The binder, an antibody Fv, covered a face of the bacterial cold shock protein ScoF where F14, F16 and F26 lie exposed on neighbouring strands, with M25 and H28 nearby. Charged residues surround this patch: K7, K8, K12, R21 and D24, and a loop carrying R52, K55, E57 and R58.

Target: MAEGRIKKLTDKGFGFIDTGRGADMFFHMSNLEGVRFDDLREGQQVSYNPGRGPKGERAENVRPI

Starting design: VH: QVQLVQSGAEVKKPGSSVKVSCKASGGTFSISIVSWVRQAPGQGLEWMGWIVPEVSYTNYAQKFQGRVIITADESSNTAYMELNSLKSEDTAVYYCAKYDLSALIDDDDDDDDGEYIWGQGTMVTVSS VL: DIVLTQTPLSLPVSLGDQASISCRSSQSLDELLYGNYLHWYLQKPGQSPKLLIYKVSNRASGVPDRFSGSGSGTDFTLKISRVEAEDLGVYFCSQGGPLSPLTFGAGTKLELK

Numbering runs sequentially along each chain, not by an antibody scheme. All structures were computed, as was every judgment of whether a swap helped, hurt or preserved binding; nothing was measured.

At the start, heavy I31, V52, L101, L104 and I105 and light L99 lay against the target's phenylalanines. Acidic heavy-chain residues paired with target K12, K55 and R58, while light CDR-L1 ran past target M25 and E57.

## Trial 1

Heavy L101S with light L33F reduced predicted binding. Heavy L101 had rested on target F16 and F26, and the small, polar serine made no lasting contact. Light F33 kept target T19 and M25 and added Y48 and P50. Uncovering the phenylalanines probably cost more than that extra reach returned.

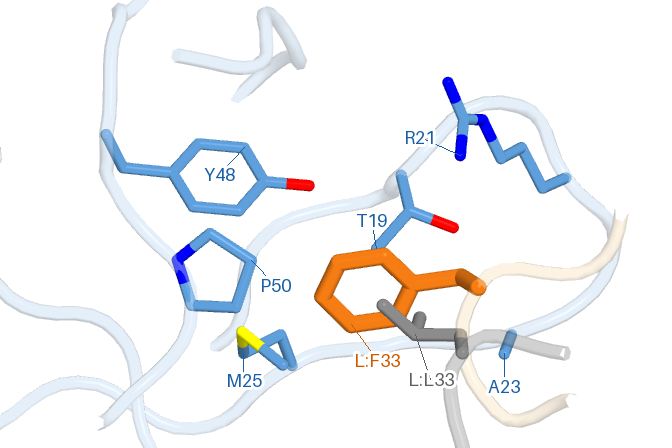
Light L33F near target T19, M25, Y48 and P50, with the old side chain gray, the new one orange and target residues blue. Throughout, dashed lines are the polar contacts of just the one model drawn; the text follows the consensus of the predictions, so the two can differ.

## Trial 2

With heavy I31T, heavy D113E and light L32G, predicted binding was essentially unchanged. Heavy T31 only grazed target F14, and heavy E113 lost the aspartate's salt bridge to target K55. Light L32 had hardly been engaged. Heavy Y99 and D112 picked up target K55, perhaps compensating.

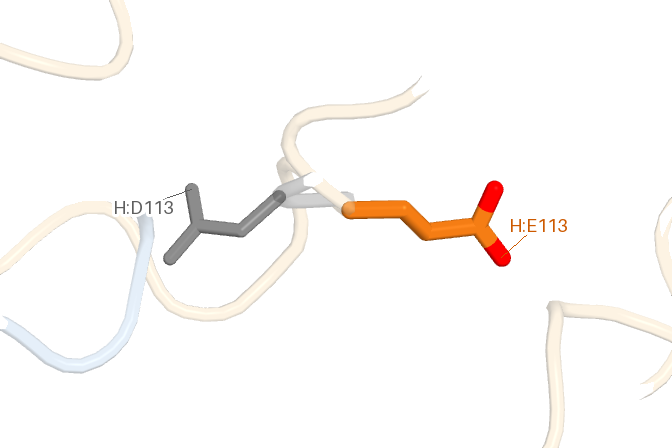
Heavy D113E, with the old binder laid onto the new pose and no target residue close enough to draw.

## Trial 3

Light E31T and L32W came out level in the prediction. The tryptophan spread across target R21, M25 and P50, where leucine had only brushed R21. However, light 31 lost its backbone hydrogen bond to target R21, and light Y34 and Y37 lost hydrogen bonds too, so the gains and losses may have cancelled.

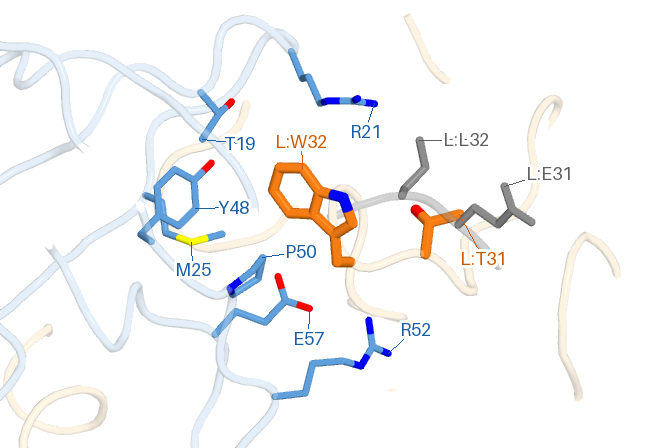
Light E31T and L32W near target R21, M25, P50, R52 and E57, with the old binder laid onto the new pose.

## Trial 4

Heavy Y57K with light L99I was expected to be a much weaker binder, and no reliable pose emerged. Heavy Y57 had lain against target K7 and K8 and hydrogen-bonded to D24; light L99 had covered target F16, D24, M25 and F26. A lysine beside two target lysines could be repelled, but either swap might have been responsible.

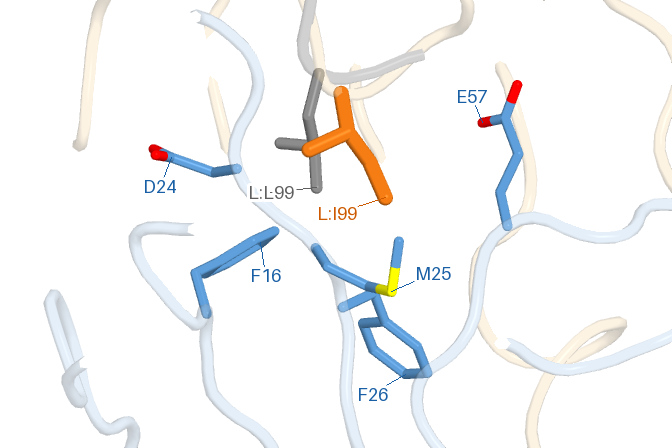
Light L99I near target F16, D24, M25 and F26.

## Trial 5

Heavy D106E, heavy D113E and light L32F left predicted affinity about where it was. Heavy E106 gained a backbone hydrogen bond to target K55, while heavy E113 and light F32 made no stable contact. Again, the salt bridge from heavy D113 to target K55 looked dispensable.

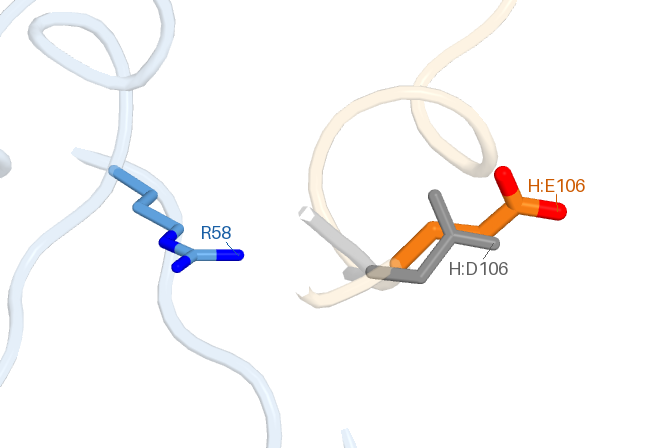
Heavy D106E beside target R58.

## Trial 6

Predicted affinity was far lower with heavy Y57R and L104Q. The complex could not be modelled with confidence, so there were no new contacts to read. Heavy L104 had lain on target F26 and E57, and glutamine is more polar. Still, this was another positive charge at heavy 57, beside target K7 and K8, which strengthened the suspicion of repulsion.

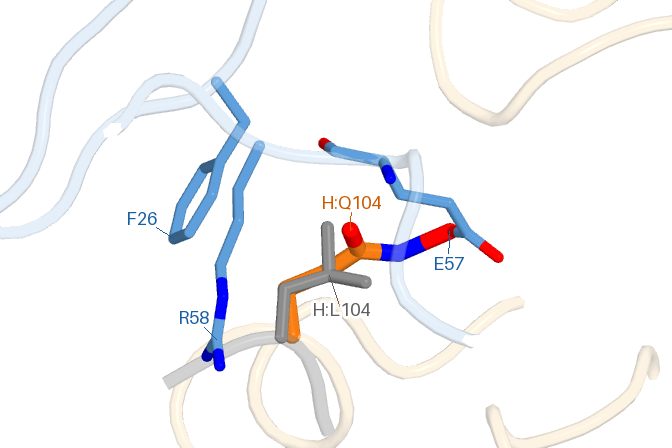
Heavy L104Q near target F26, E57 and R58.

## Trial 7

Heavy L104F with light G35F came out ahead in the prediction, and both swaps entered the running best. Heavy F104 kept leucine's contacts with target F26 and E57 and its backbone hydrogen bond to R58, and now also lay against K55 and R58. Light F35 only skimmed target E57, but light Y37 and L99 gained hydrogen bonds to that loop. A closer fit to the loop may explain the gain, though neither swap was tested alone.

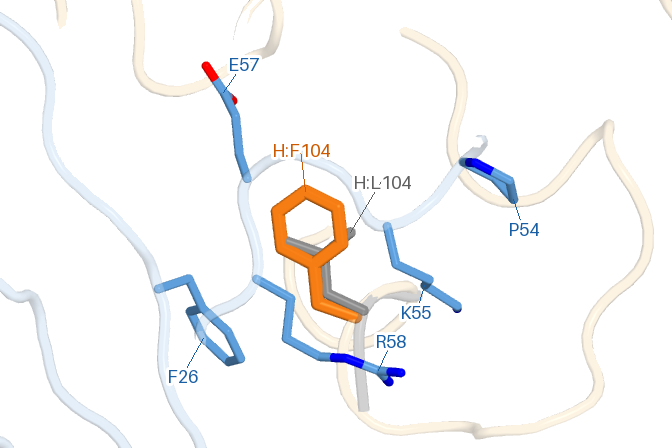
Heavy L104F among target F26, K55, E57 and R58.

## Trial 8

Heavy F104G and light K55M sharply reduced predicted binding. Glycine preserved the backbone hydrogen bond to target R58 but gave up all the packing on F26 and the loop. Light M55 touched target G53, losing lysine's hydrogen bond to the P54 backbone. The missing side chain at heavy 104 seemed the likelier cause.

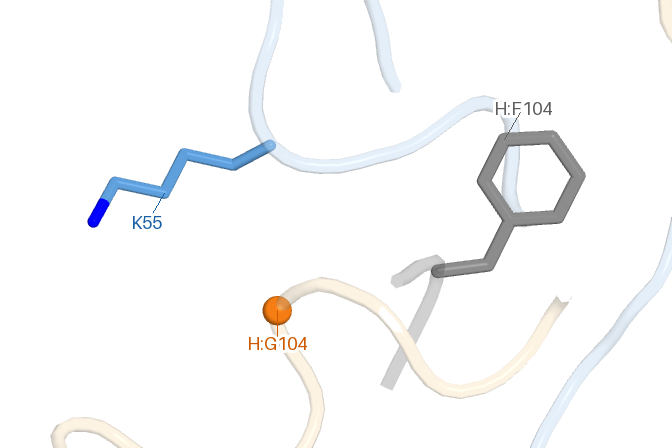
Heavy F104G near target K55, with the old binder laid onto the new pose.

## Trial 9

Heavy D106N, light Y34F and light L99I made no real difference to predicted binding. Heavy N106 kept the backbone hydrogen bond to target K55, which needs no charge. Light F34 retained target P50 but left M25 and G56. Light I99 also left target M25, yet still covered F16, D24 and F26. Its tolerance here pointed toward heavy Y57K as the trouble in trial 4.

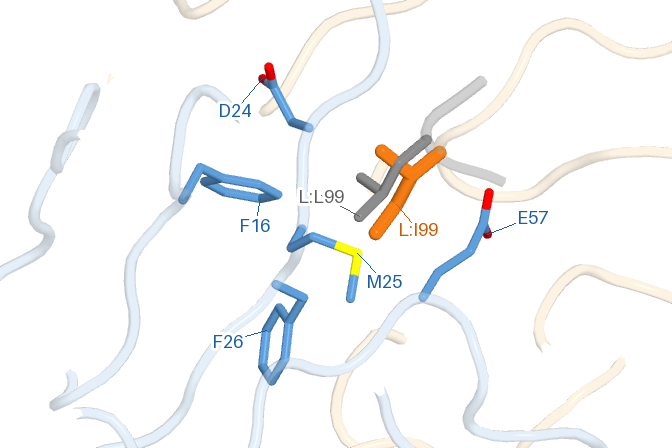
Light L99I near target F16, D24, F26 and E57.

## Trial 10

Heavy Y57K with light F35G fell far behind in the prediction. No trustworthy pose was found. Light 35 had merely returned to its starting glycine, which had supported a pose before. That left the lysine as the main suspect, replacing a ring that had lain on target K7, K8, F16 and D24.

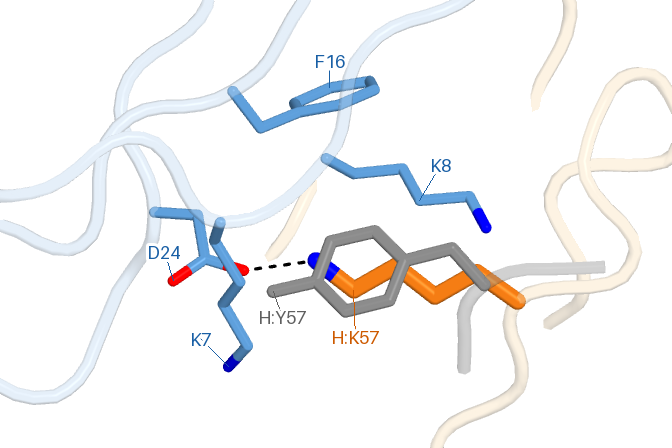
Heavy Y57K near target K7, K8, F16 and D24.

## Trial 11

Combining heavy Y57G, heavy I105Y and light Y34D gave much lower predicted affinity. The binder shifted on the target. Heavy G57 kept only a glancing contact with target D24, and heavy Y105 lost isoleucine's hold on target F26 and H28. Light D34 left target M25 and P50 and formed a salt bridge with R52, apparently too little to offset the lost packing.

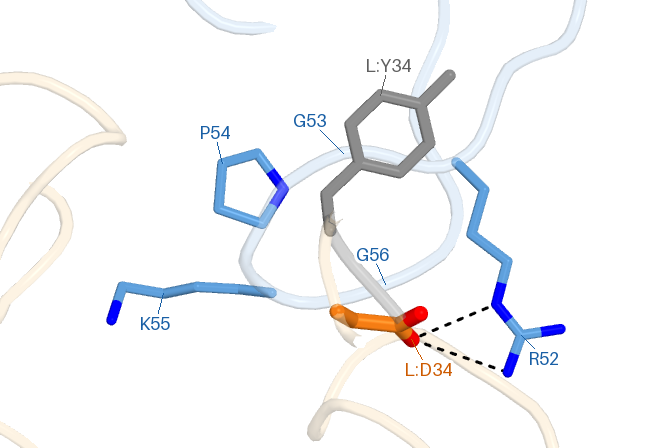
Light Y34D beside target R52, G53, P54 and G56, with the old binder laid onto the new pose.

## Trial 12

Predicted binding improved with heavy E54D, heavy F104L and light Y37D, and all three were carried forward. The shorter heavy D54 kept the salt bridge to target K12 and the contact with F14 while escaping the nearby negative charge of D11, a plausible benefit. Heavy 104, back to leucine, still covered target F26, so a ring was not required there. Light D37 lost tyrosine's hydrogen bonds to the loop and sat near the like-charged target E57; those contacts do not explain a gain.

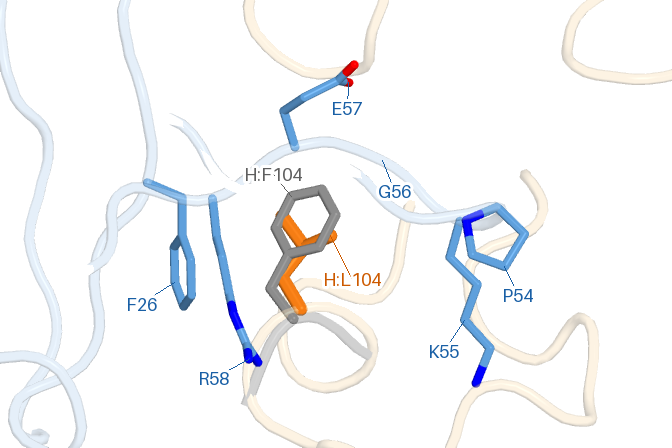
Heavy F104L near target F26, G56, E57 and R58.

## Trial 13

Heavy I33V with Y57L was expected to be a stronger binder, and became the running best. Neither side chain at heavy 33 had steady contact with the target. Heavy L57 gave up tyrosine's hydrogen bond to target D24 but stayed against K7, K8 and F16, while heavy W50 settled on D24 and heavy V55 on F16. This site seemed to suit an uncharged side chain that can lie along the lysines' hydrocarbon stems, though an indirect effect of heavy V33 remained possible.

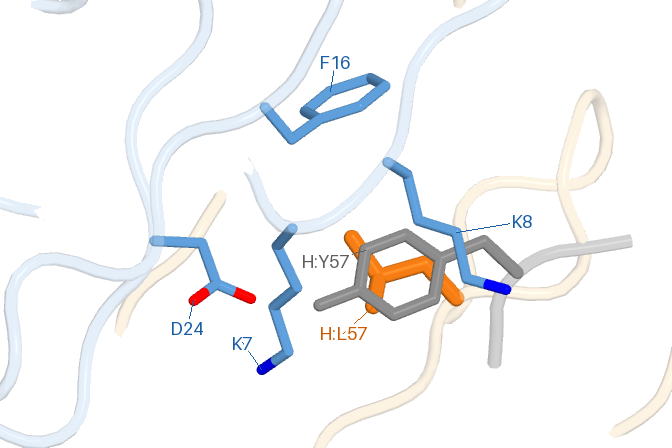
Heavy Y57L near target K7, K8, F16 and D24.

## Trial 14

With heavy I105V, heavy D108G and light L99P, predicted binding was greatly reduced. Heavy V105 still covered target F26 and H28, and heavy G108 lost a backbone hydrogen bond to target K55. The larger loss was probably at light 99: proline touched only target D24, abandoning F16, M25 and F26. The backbone hydrogen bond to target D24 also went, perhaps because proline has no amide hydrogen.

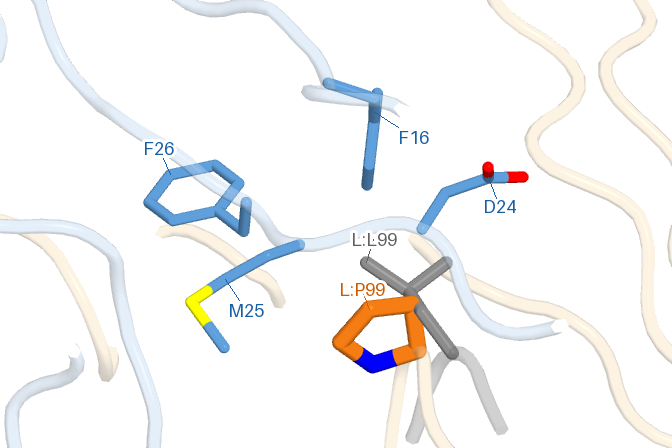
Light L99P near target F16, D24, M25 and F26.

## Trial 15

Heavy D54L and I105L came out roughly even with the running best in the prediction. Heavy L54 traded the salt bridge to target K12 for packing on T10 and K12, and kept F14. Heavy L105 stayed on target F26 and exchanged H28 for F14. Heavy S30 and E74 also let go of target K12, suggesting that nonpolar contact could stand in for polar pairing at this edge.

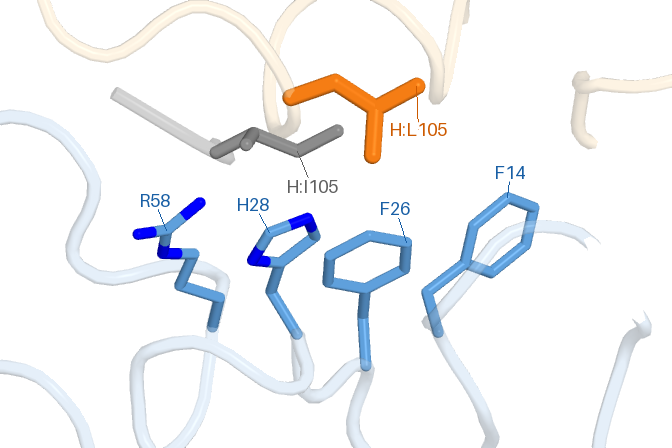
Heavy I105L among target F14, F26 and H28.

## Trial 16

Heavy D106S with light L99F was predicted to be a far weaker binder. Heavy S106 lost the salt bridge to target K55 but made backbone hydrogen bonds to K55 and R58. Light F99 reached target F16 and F26 but lost M25 and all contact with D24. Since an uncharged heavy 106 had been tolerated earlier, the bulky ring at light 99 was the more probable misfit.

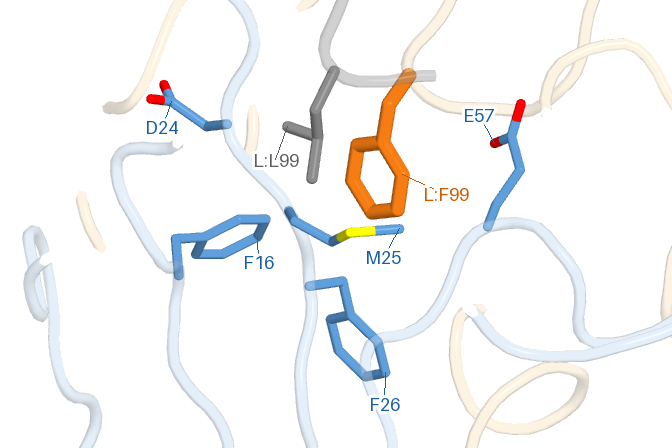
Light L99F near target F16, D24, M25 and F26.

## Trial 17

Predicted affinity held steady with heavy D108S and light F35W. Tryptophan lay against target R52 just as phenylalanine had, its larger ring finding no new partner. Heavy S108 lost the backbone hydrogen bond to target K55. That loss was tolerated here, which made it an unlikely explanation for trial 14.

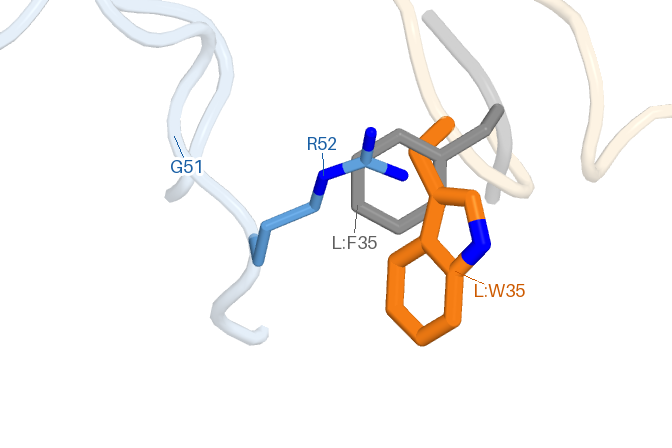
Light F35W beside target G51 and R52.

## Trial 18

Heavy L104Q with light D37K left predicted binding about the same. Glutamine was long enough to stay on target F26, and added hydrogen bonds to the loop backbone, again pointing to heavy Y57R as the problem in trial 6. Light K37 turned a like-charge pairing with target E57 into a salt bridge. Those attractive contacts brought no net gain, perhaps because heavy D108 and light K55 lost hydrogen bonds to the same loop.

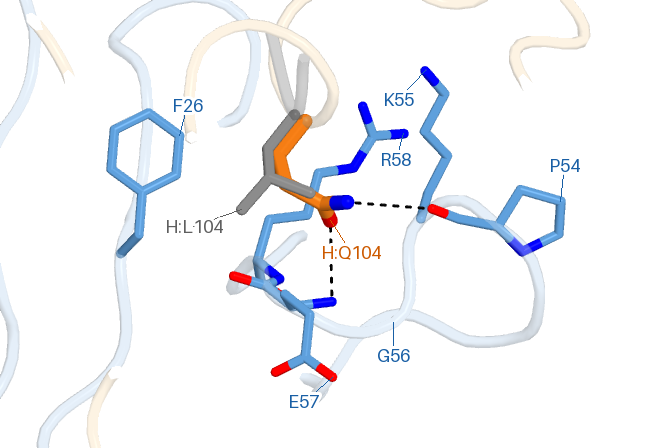
Heavy L104Q among target F26, P54, K55, E57 and R58.

## The final design

The best design overall came from trial 13. It had a confidently modelled interface and was expected to be a much stronger binder than the start. It carried heavy I33V, E54D and Y57L and light G35F and Y37D, with heavy 104 returned to leucine.

Final design: VH: QVQLVQSGAEVKKPGSSVKVSCKASGGTFSISVVSWVRQAPGQGLEWMGWIVPDVSLTNYAQKFQGRVIITADESSNTAYMELNSLKSEDTAVYYCAKYDLSALIDDDDDDDDGEYIWGQGTMVTVSS VL: DIVLTQTPLSLPVSLGDQASISCRSSQSLDELLYFNDLHWYLQKPGQSPKLLIYKVSNRASGVPDRFSGSGSGTDFTLKISRVEAEDLGVYFCSQGGPLSPLTFGAGTKLELK

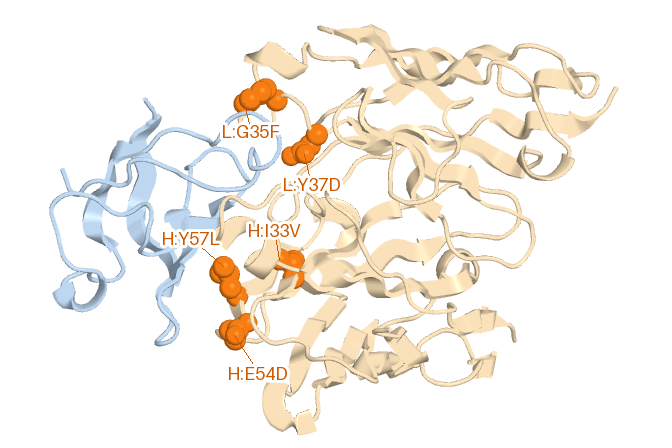
The final complex, with the target pale blue, the binder pale orange and the side chains that differ from the start as orange spheres.

## What ScoF wants from a binder

The predictions favored keeping target F16 and F26 well covered, though no swap was tested alone. At light 99, leucine or isoleucine spanned both rings and target D24. Leucine suited heavy 101, and heavy 104 accepted leucine, phenylalanine or glutamine, each long enough to reach target F26. Heavy 105 stayed on that ring as an aliphatic residue. Beside target K7 and K8, heavy 57 did best as leucine, with tyrosine also workable.

The rim was more forgiving. Aspartate or leucine served at heavy 54 near target K12, an aromatic at light 35 lay against target R52, and either charge was tolerated at light 37. Individual salt bridges to target K55 appeared expendable.

Above all, the predictions argued against lysine or arginine at heavy 57. They also disfavored designs with glycine at heavy 57 or 104, serine at heavy 101, tyrosine at heavy 105, or proline or phenylalanine at light 99, where new contacts at the rim never made up for lost packing near the centre.